# A minibinder against an archaeal ribosomal subunit interface protein

The target, a ribosomal subunit interface protein from Archaea: MMFKRIVQKAKRVSAGIVGVFRKRPEIQVAGLREGDTAFKESIEEECRKTLGKIRKMLAEAEGIEIYVKATGEGKQRLYELRGTMFTEKGDLHASAEGRELYGALTRVLYEFENEARRAKSWKNDKRL

The starting minibinder, 91 residues long: SEELAELVLEIISSISDPEIRRSFVRNQAFAFKPHARRRGVELTEELIEAALSDPEARREFARKLAEGMLSFAEEEGISPSELLERVRRLQ

This is the structural model for those sequences.
């Protein structure tokens, strides 16, 4: 018991230190189960398209991360997506769920597009 | 393969609930779209929508989806016969 605790503590500290120096890729997809790994590339493609579109409105947008939580089996599978968009000024969060992963993904990404539009409009209005 | 496409077609056709069939078809299409593209086939929105109700479109969709499934299986080191066996278990 004590040995396992020491090893687990060392892993957490080491992972934390590594995380400080980790380069963040522009697009990240996490949480996919073994049975859903085929979705990864399609999610990445949609995120890349959306990030490119957002950068035209909000140049400081740096990346998008999508976390996928799947529950249920087969034809009854439910997907919950949690998205984070990284910007120089902070992170934006959105989530959606549905039985069609693409539909849930589109709703998350649409929220990021909306926030980008609001941020652009706000920036223009605050100019002195 | 033609056998894989026939299995896919049978699975889709066995779904009597139109909402469940729609979700299933759209999920498979979304997952395998880039993999099918590497095989030179496109899972277009027009074909996906038509496959929900038109038997001929559904057969074409199944053939194209099977190409995507084979491409992904190859990347994962899964043989076509193993892939077929896995798909049969869905029935």
């Amino acid at each position: 018991m004590m040995f396992k605790r020491i090893v687990q503590k060392a892993k957490r500290v080491s992972a934390g230190i590594v995380g400080v120096f980790r380069k963040r890729p522009e697009i990240q997809v996490a949480g996919l189960r073994e049975g859903d790994t085929a979705f990864k590339e399609s999610i990445e493609e949609e995120c890349r398209k959306t990030l490119g579109k957002i950068r035209k409105m909000l140049a400081e947008a740096e990346g998008i991360e999508i976390y996928v939580k799947a529950t249920g089996e087969g034809k009854q599978r439910l997907y919950e997506l949690r998205g984070t968009m990284f910007t120089e000024k902070g992170d934006l969060h959105a989530s959606a769920e549905g039985r069609e992963l693409y539909g849930a993904l589109t709703r998350v990404l649409y929220e990021f597009e909306n926030e980008a539009r609001r941020a652009k409009s706000w920036k223009n209005d605050k100019r002195l | 393969s033609e056998e894989l496409a026939e299995l896919v077609l049978e699975i889709i056709s066995s779904i009597s609930d139109p909402e469940i069939r729609r979700s299933f078809v759209r999920n498979q299409a979304f997952a395998f779209k880039p993999h099918a593209r590497r095989r030179g086939v496109e899972l277009t929105e027009e074909l996906i929508e038509a496959a929900l109700s038109d038997p001929e479109a559904r057969r074409e969709f199944a053939r194209k989806l099977a190409e995507g499934m084979l491409s992904f299986a190859e990347e994962e080191g899964i043989s076509p016969s193993e892939l077929l066996e896995r798909v049969r278990r869905l029935q």

The site on the target comprises a helical face running from Thr37 to Lys49, a neighboring stretch from Arg99 to Leu105, and a loop bearing Lys75. Hydrophobic side chains lie among several glutamates. The binder meets this surface mainly with helix 2, helped by the preceding loop and helix 4.

All structures and outcomes here come from computation, with no affinity measured. Each candidate makes swaps in the incumbent, the best binder so far, and is compared with it.

## 1. Ser13Glu and Ser23Ala

Modeling suggests that, with Ser13Glu and Ser23Ala, the binder gains affinity for the target. Position 13, in helix 1, makes no steady target contact either way, although binder Ser14 gains a hydrogen bond to target Lys75. Ala23 rests against target Arg99 as the serine did. Alanine may stabilize helix 2, but neither swap is tested alone. Both are carried forward.

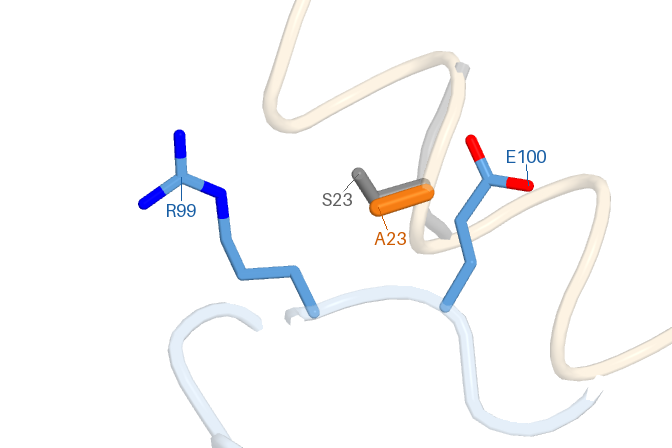
Ser23Ala beside target Arg99 and Glu100, with the old side chain gray, the new one orange and target residues blue. These views use one predicted model apiece and draw its polar contacts as dashes; the description keeps to bonds found in a majority of the models.

## 2. Pro34Val and Arg38Lys

As far as predicted binding goes, Pro34Val with Arg38Lys is detrimental. Both helix 2 positions keep their partners: Val34 lies against target Glu41 and Ser42, and Lys38 retains the salt bridge to target Glu41. Binder Lys33 even gains a bridge to target Glu46, so the contacts do not explain the loss. The incumbent stays.

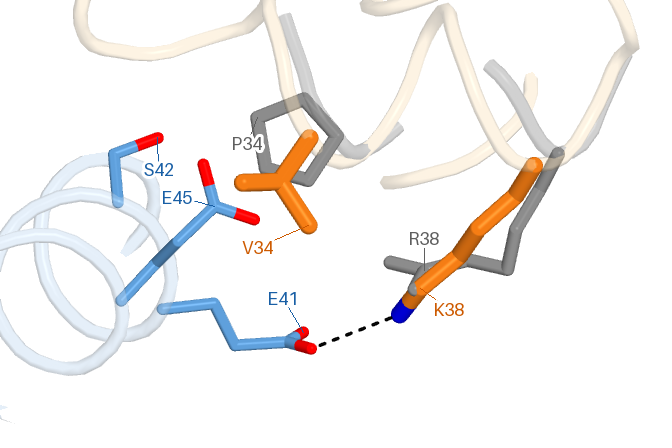
Pro34Val and Arg38Lys beside target Glu41, Ser42 and Glu45.

## 3. Ala23Ser, His35Gln and Arg38Lys

Under Ala23Ser, His35Gln and Arg38Lys, the interface is expected to become much weaker. In the incumbent, Ala23 touches target Arg99, His35 hydrogen-bonds to the backbone of target Ala38, and Arg38 pairs with target Glu41. The candidate cannot be placed reliably on the target, so the fate of these contacts is unknown. It is dropped.

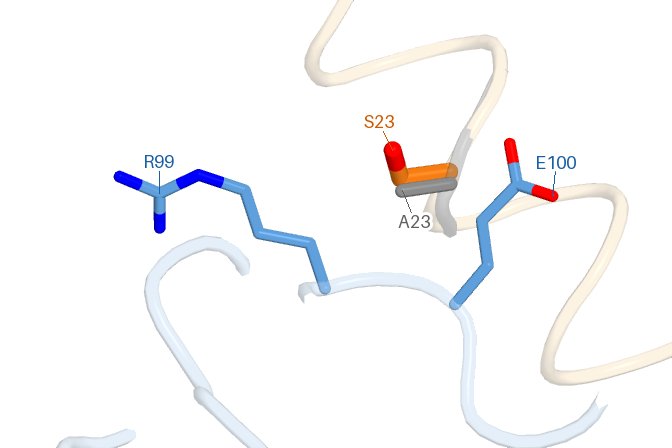
Ala23Ser near target Arg99 and Glu100.

## 4. Ile15Leu and Arg38Ser

Ile15Leu and Arg38Ser are evaluated for their effect on binding, and the prediction is strongly unfavorable. No dependable complex emerges. Leucine reshapes a loop residue that leans on target Lys75, while serine lacks the charge and reach to bridge to target Glu41. The missing bridge is a plausible cause, though unproven. Neither swap is kept.

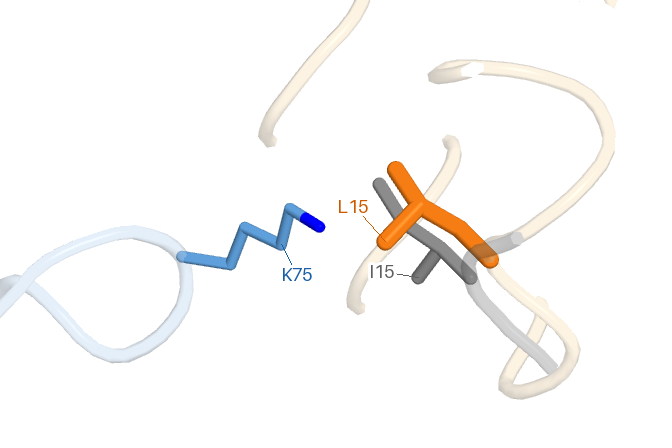
Ile15Leu next to target Lys75.

## 5. Asn27Tyr, Phe30Leu and Phe72Tyr

Modeling suggests that, upon Asn27Tyr, Phe30Leu and Phe72Tyr, the binder loses much of its affinity. Its placement becomes uncertain, and the incumbent stands.

Binder Asn27 touches target Phe39 and hydrogen-bonds to the target backbone at Arg99 and Leu101. Binder Phe30 nestles among target Phe39, Ser42, Ile43, Glu46, Leu101, Tyr102 and Leu105, while binder Phe72, in helix 4, covers target Thr37 and Ala38. Tyrosine probably cannot reproduce the amide's bonds, and leucine may underfill the pocket.

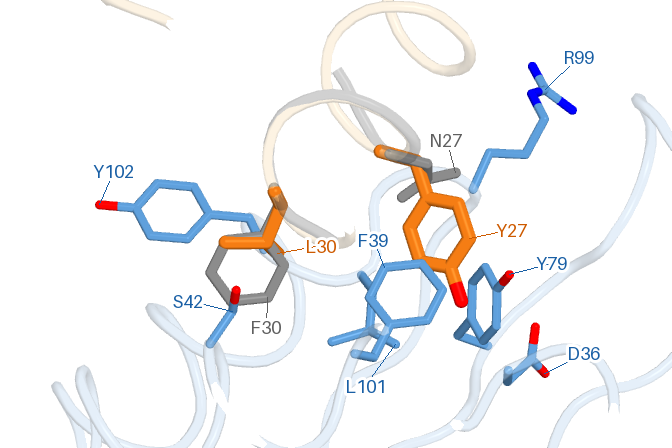
Phe30Leu and Asn27Tyr overlaid on the incumbent's pose, near target Phe39, Ser42, Arg99, Leu101 and Tyr102.

## 6. Ala23Ser, Phe30His and Ala31Pro

For binding the target, Ala23Ser, Phe30His and Ala31Pro together are predicted to be highly detrimental. The candidate finds no credible docking and is discarded. Besides restoring serine beside target Arg99, it offers a polar ring to a largely hydrophobic pocket. Proline may also distort helix 2 just where Ala31 meets target Ala38 and Phe39.

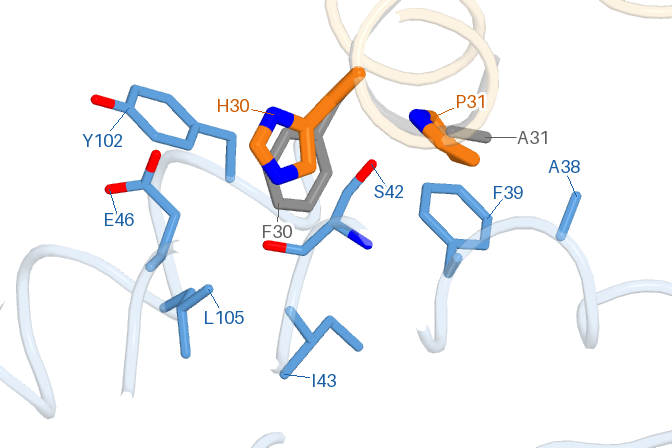
Phe30His and Ala31Pro overlaid on the incumbent's pose, near target Ala38, Phe39, Ser42 and Tyr102.

## 7. Phe30Val and Arg38Val

Under Phe30Val and Arg38Val, the modeled interface becomes far weaker, with no trustworthy arrangement of the chains. Valine is probably too short to replace the ring in its pocket, cannot form a salt bridge with target Glu41, and generally favors helices less than arginine does. Either swap could be responsible, and both are rejected.

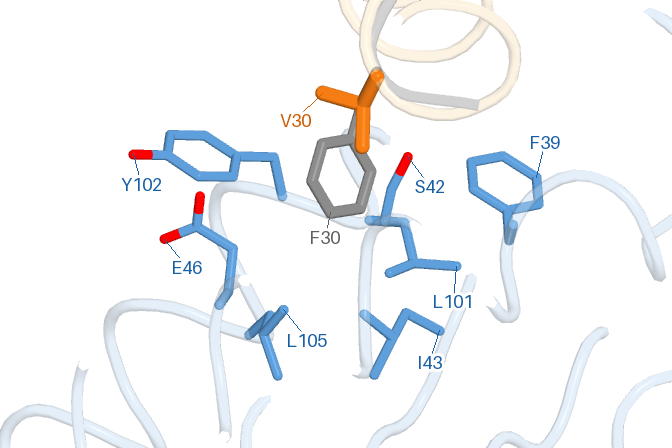
Phe30Val overlaid on the incumbent's pose, among target Phe39, Ile43, Leu101, Tyr102 and Leu105.

## 8. Ile15Tyr, Ala31Ile and Phe72Val

Ile15Tyr, Ala31Ile and Phe72Val are assessed together, and the computed effect on binding is very unfavorable. The new contacts cannot be established. Tyrosine adds bulk beside target Lys75, isoleucine may crowd target Ala38 and Phe39, and valine may fall short of target Thr37 and Ala38. The incumbent is unchanged.

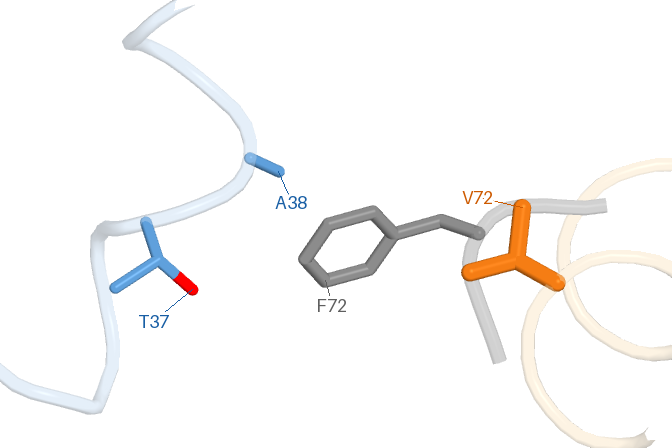
Phe72Val overlaid on the incumbent's pose, beside target Thr37 and Ala38.

## 9. Ala23Lys and Phe72Leu

Modeling suggests that Ala23Lys and Phe72Leu cost the binder a great deal of affinity. No convincing bound structure results. Lysine brings a positive charge toward target Arg99, which may repel it, and leucine removes the flat ring lying over target Thr37 and Ala38. The effects cannot be separated, and neither swap survives.

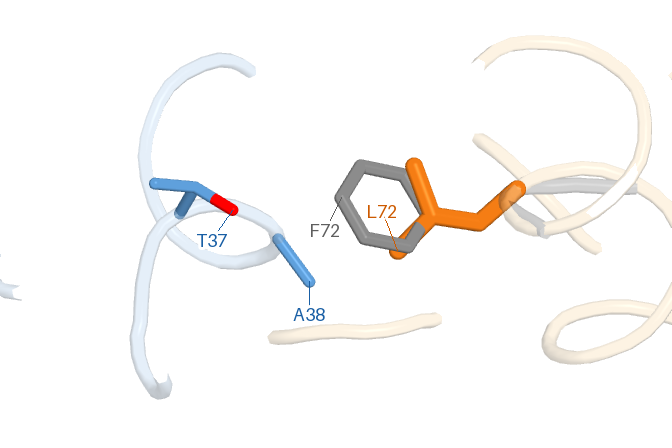
Phe72Leu overlaid on the incumbent's pose, beside target Thr37 and Ala38.

## 10. Val8Ile, Ile11Glu and Glu13Asp

As far as predicted binding goes, Val8Ile, Ile11Glu and Glu13Asp are jointly beneficial. All lie in helix 1, where positions 8 and 13 have no lasting target contact before or after. Ile11 only grazed target Lys75, whereas Glu11 lies against it and forms a salt bridge. Binder Ser14 loses its hydrogen bond to that lysine. The new charge pair is the likeliest explanation, though it is not isolated. This candidate becomes the incumbent.

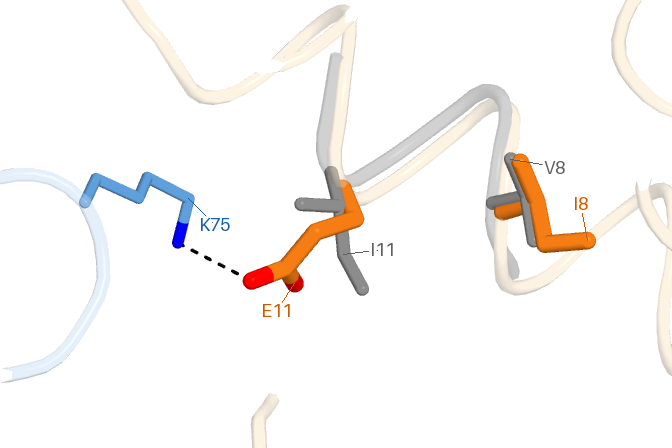
Ile11Glu and Val8Ile with target Lys75.

## 11. Asn27Tyr and Ala31Ser

Under Asn27Tyr and Ala31Ser, the interface is predicted to weaken sharply. The binding geometry is unresolved, and the candidate is set aside. Tyrosine again removes the compact amide that bonds to the target backbone at Arg99 and Leu101, while serine adds polarity against target Ala38 and Phe39. Either could spoil a close fit.

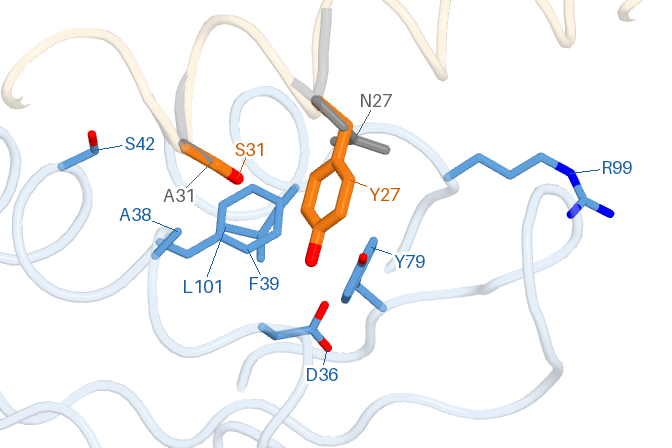
Asn27Tyr and Ala31Ser overlaid on the incumbent's pose, near target Ala38, Phe39, Arg99 and Leu101.

## 12. Phe30Tyr and Arg38Pro

Phe30Tyr and Arg38Pro are evaluated for binding, and the computed call is strongly unfavorable. Tyr30 still touches target Phe39, Ser42, Leu101 and Tyr102 and adds a hydrogen bond to the backbone of target Ser42, but it loses target Ile43, Glu46 and Leu105. The hydroxyl may keep the ring from seating fully. Pro38 gives up the bridge to target Glu41, and binder Glu11 no longer packs against target Lys75. The incumbent holds.

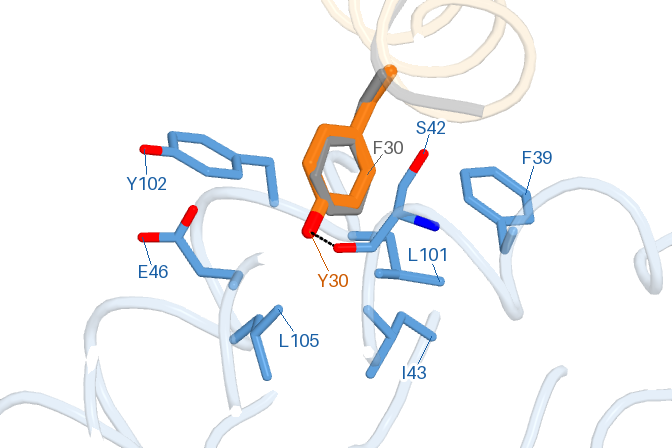
Phe30Tyr among target Phe39, Ser42, Ile43, Glu46, Leu101, Tyr102 and Leu105.

## 13. Pro34Val and Pro80Phe

Modeling suggests that, upon Pro34Val and Pro80Phe, the binder gains greatly in affinity. Val34 keeps the contacts with target Glu41 and Ser42 and extends to target Glu45. Position 80, in helix 5, has no steady target partner in either form. Meanwhile, binder Glu11 loses its packing against target Lys75, binder His35 loses its bond to target Ala38, and binder Lys33 approaches the like charge of target Lys49.

The contacts hardly account for so large a gain. Replacing two helical prolines may steady the fold, but Pro34Val fared worse alongside Arg38Lys, so it cannot take the credit alone. Both swaps enter the incumbent.

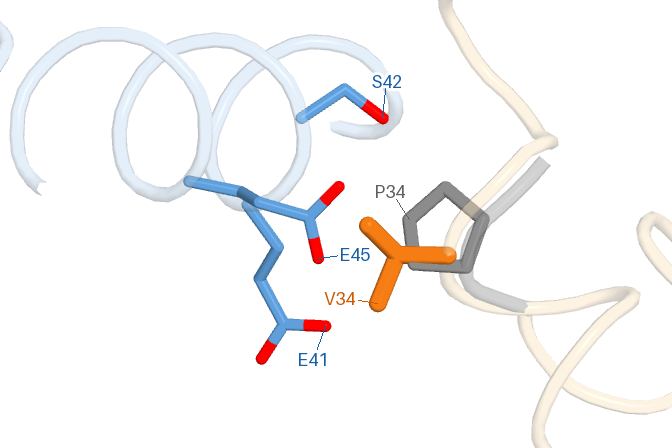
Pro34Val beside target Glu41, Ser42 and Glu45.

## 14. Phe30Tyr, Ala31Trp and Glu75Tyr

Where binding is concerned, Phe30Tyr, Ala31Trp and Glu75Tyr are expected to be severely detrimental. The complex is no longer well defined. Replacing binder Glu75, in helix 4, removes a like charge near target Glu41. Any relief is presumably outweighed by the hydroxyl in the pocket or by tryptophan's bulk against target Ala38 and Phe39. None is retained.

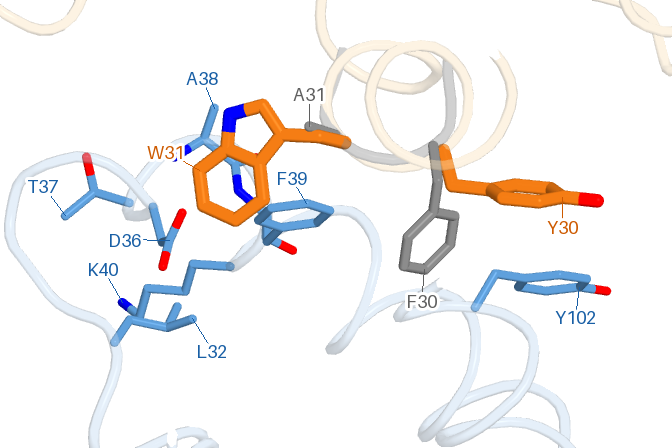
Phe30Tyr and Ala31Trp overlaid on the incumbent's pose, near target Thr37, Ala38, Phe39 and Tyr102.

## 15. Arg26Gln and Leu90Met

Under Arg26Gln and Leu90Met, the computed interface becomes much weaker, and the binder has no assured position. Arg26, in helix 2, lies along target Glu100 and forms a salt bridge that neutral glutamine cannot. Leu90, in the binder's tail, only brushes target Lys75, so suspicion falls mainly on the lost arginine. The incumbent remains.

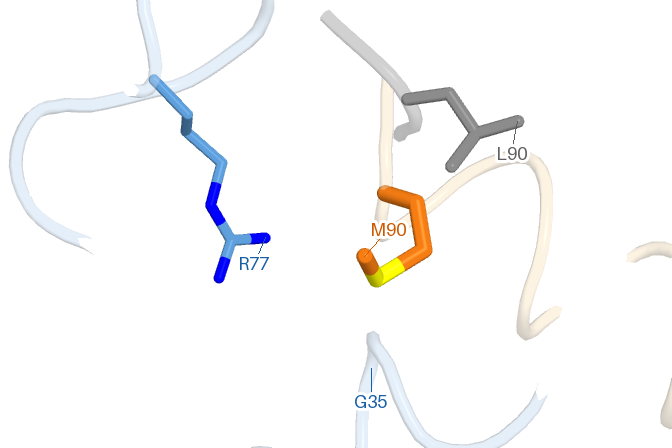
Leu90Met overlaid on the incumbent's pose, with target Gly35 and Arg77.

## 16. Ile15Gln, Asn27Ile and Leu90Trp

Ile15Gln, Asn27Ile and Leu90Trp are tested for their effect on binding, and the prediction is heavily unfavorable. No reliable complex is obtained. Isoleucine's side chain cannot hydrogen-bond to the target backbone at Arg99 and Leu101, which may explain the loss, although both other swaps alter residues near target Lys75. The candidate is dropped.

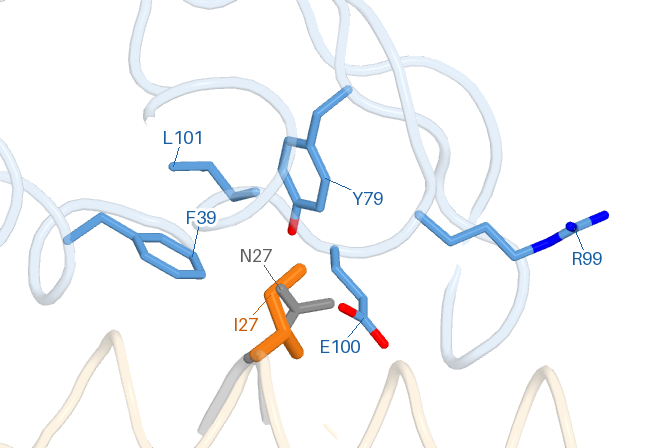
Asn27Ile among target Phe39, Tyr79, Arg99, Glu100 and Leu101.

## 17. Glu11Ile, His35Tyr and Arg38Lys

Modeling suggests that, with Glu11Ile, His35Tyr and Arg38Lys, the binder retains about the same affinity. Ile11 forfeits the salt bridge to target Lys75, while Tyr35 settles against target Ala38 and Glu41, which histidine scarcely reached. Lys38 preserves the bridge to target Glu41. Gain and loss may cancel, and the incumbent is kept.

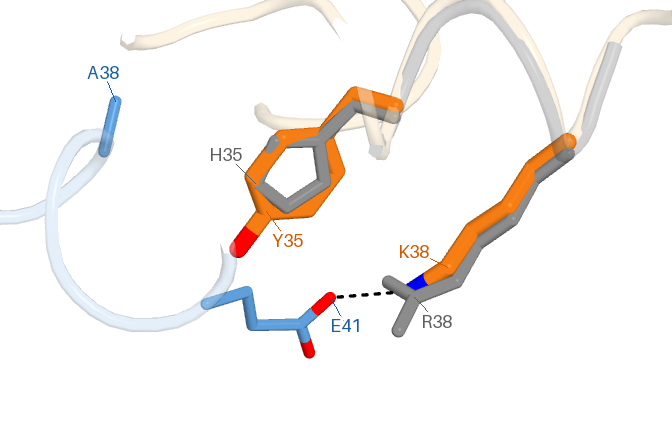
His35Tyr and Arg38Lys beside target Ala38 and Glu41.

## The resulting design and the target's preferences

The best design overall is candidate 13: SEELAELILEEIDSISDPEIRRAFVRNQAFAFKVHARRRGVELTEELIEAALSDPEARREFARKLAEGMLSFAEEEGISFSELLERVRRLQ

It carries Val8Ile, Ile11Glu, Ser13Asp, Ser23Ala, Pro34Val and Pro80Phe. Its interface is modeled with confidence and is predicted to be far better than the starting one.

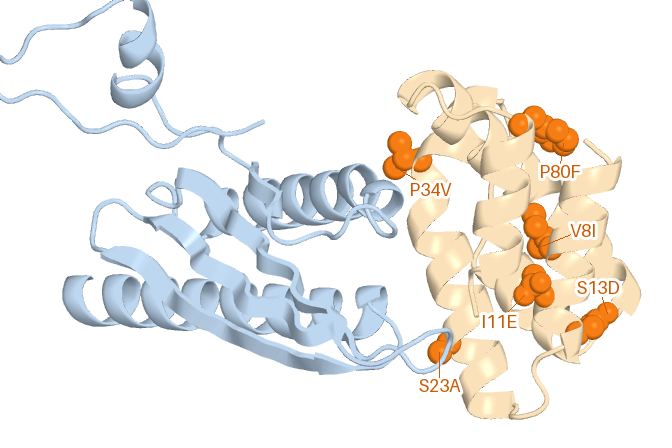
The final complex, with the target pale blue, the binder pale orange and side chains that differ from the start as orange spheres.

The predictions favor a binder helix presenting phenylalanine at 30 to the hydrophobic pocket, asparagine at 27 to the target backbone, and a small alanine at 31, supported by the ring of binder Phe72. Every candidate altering one of these fares far worse, though always with other swaps present.

Around this core, they favor complementary charges: binder Arg22 and Arg26 for target Glu100, binder Arg37 for target Glu45, a positive residue at 38 for target Glu41, and binder Glu11 for target Lys75, although that last pair appears dispensable in some settings. Binder Ile15, Ile20 and Phe24 supply hydrophobic packing around the same lysine. Alanine at 23 and the combination of Val34 with Phe80 accompany predicted gains.

The predictions argue against a smaller or more polar residue at binder position 30, bulk or proline at 31, loss of the amide at 27, smaller side chains at 72, lysine at 23, and uncharged residues at 26 or 38.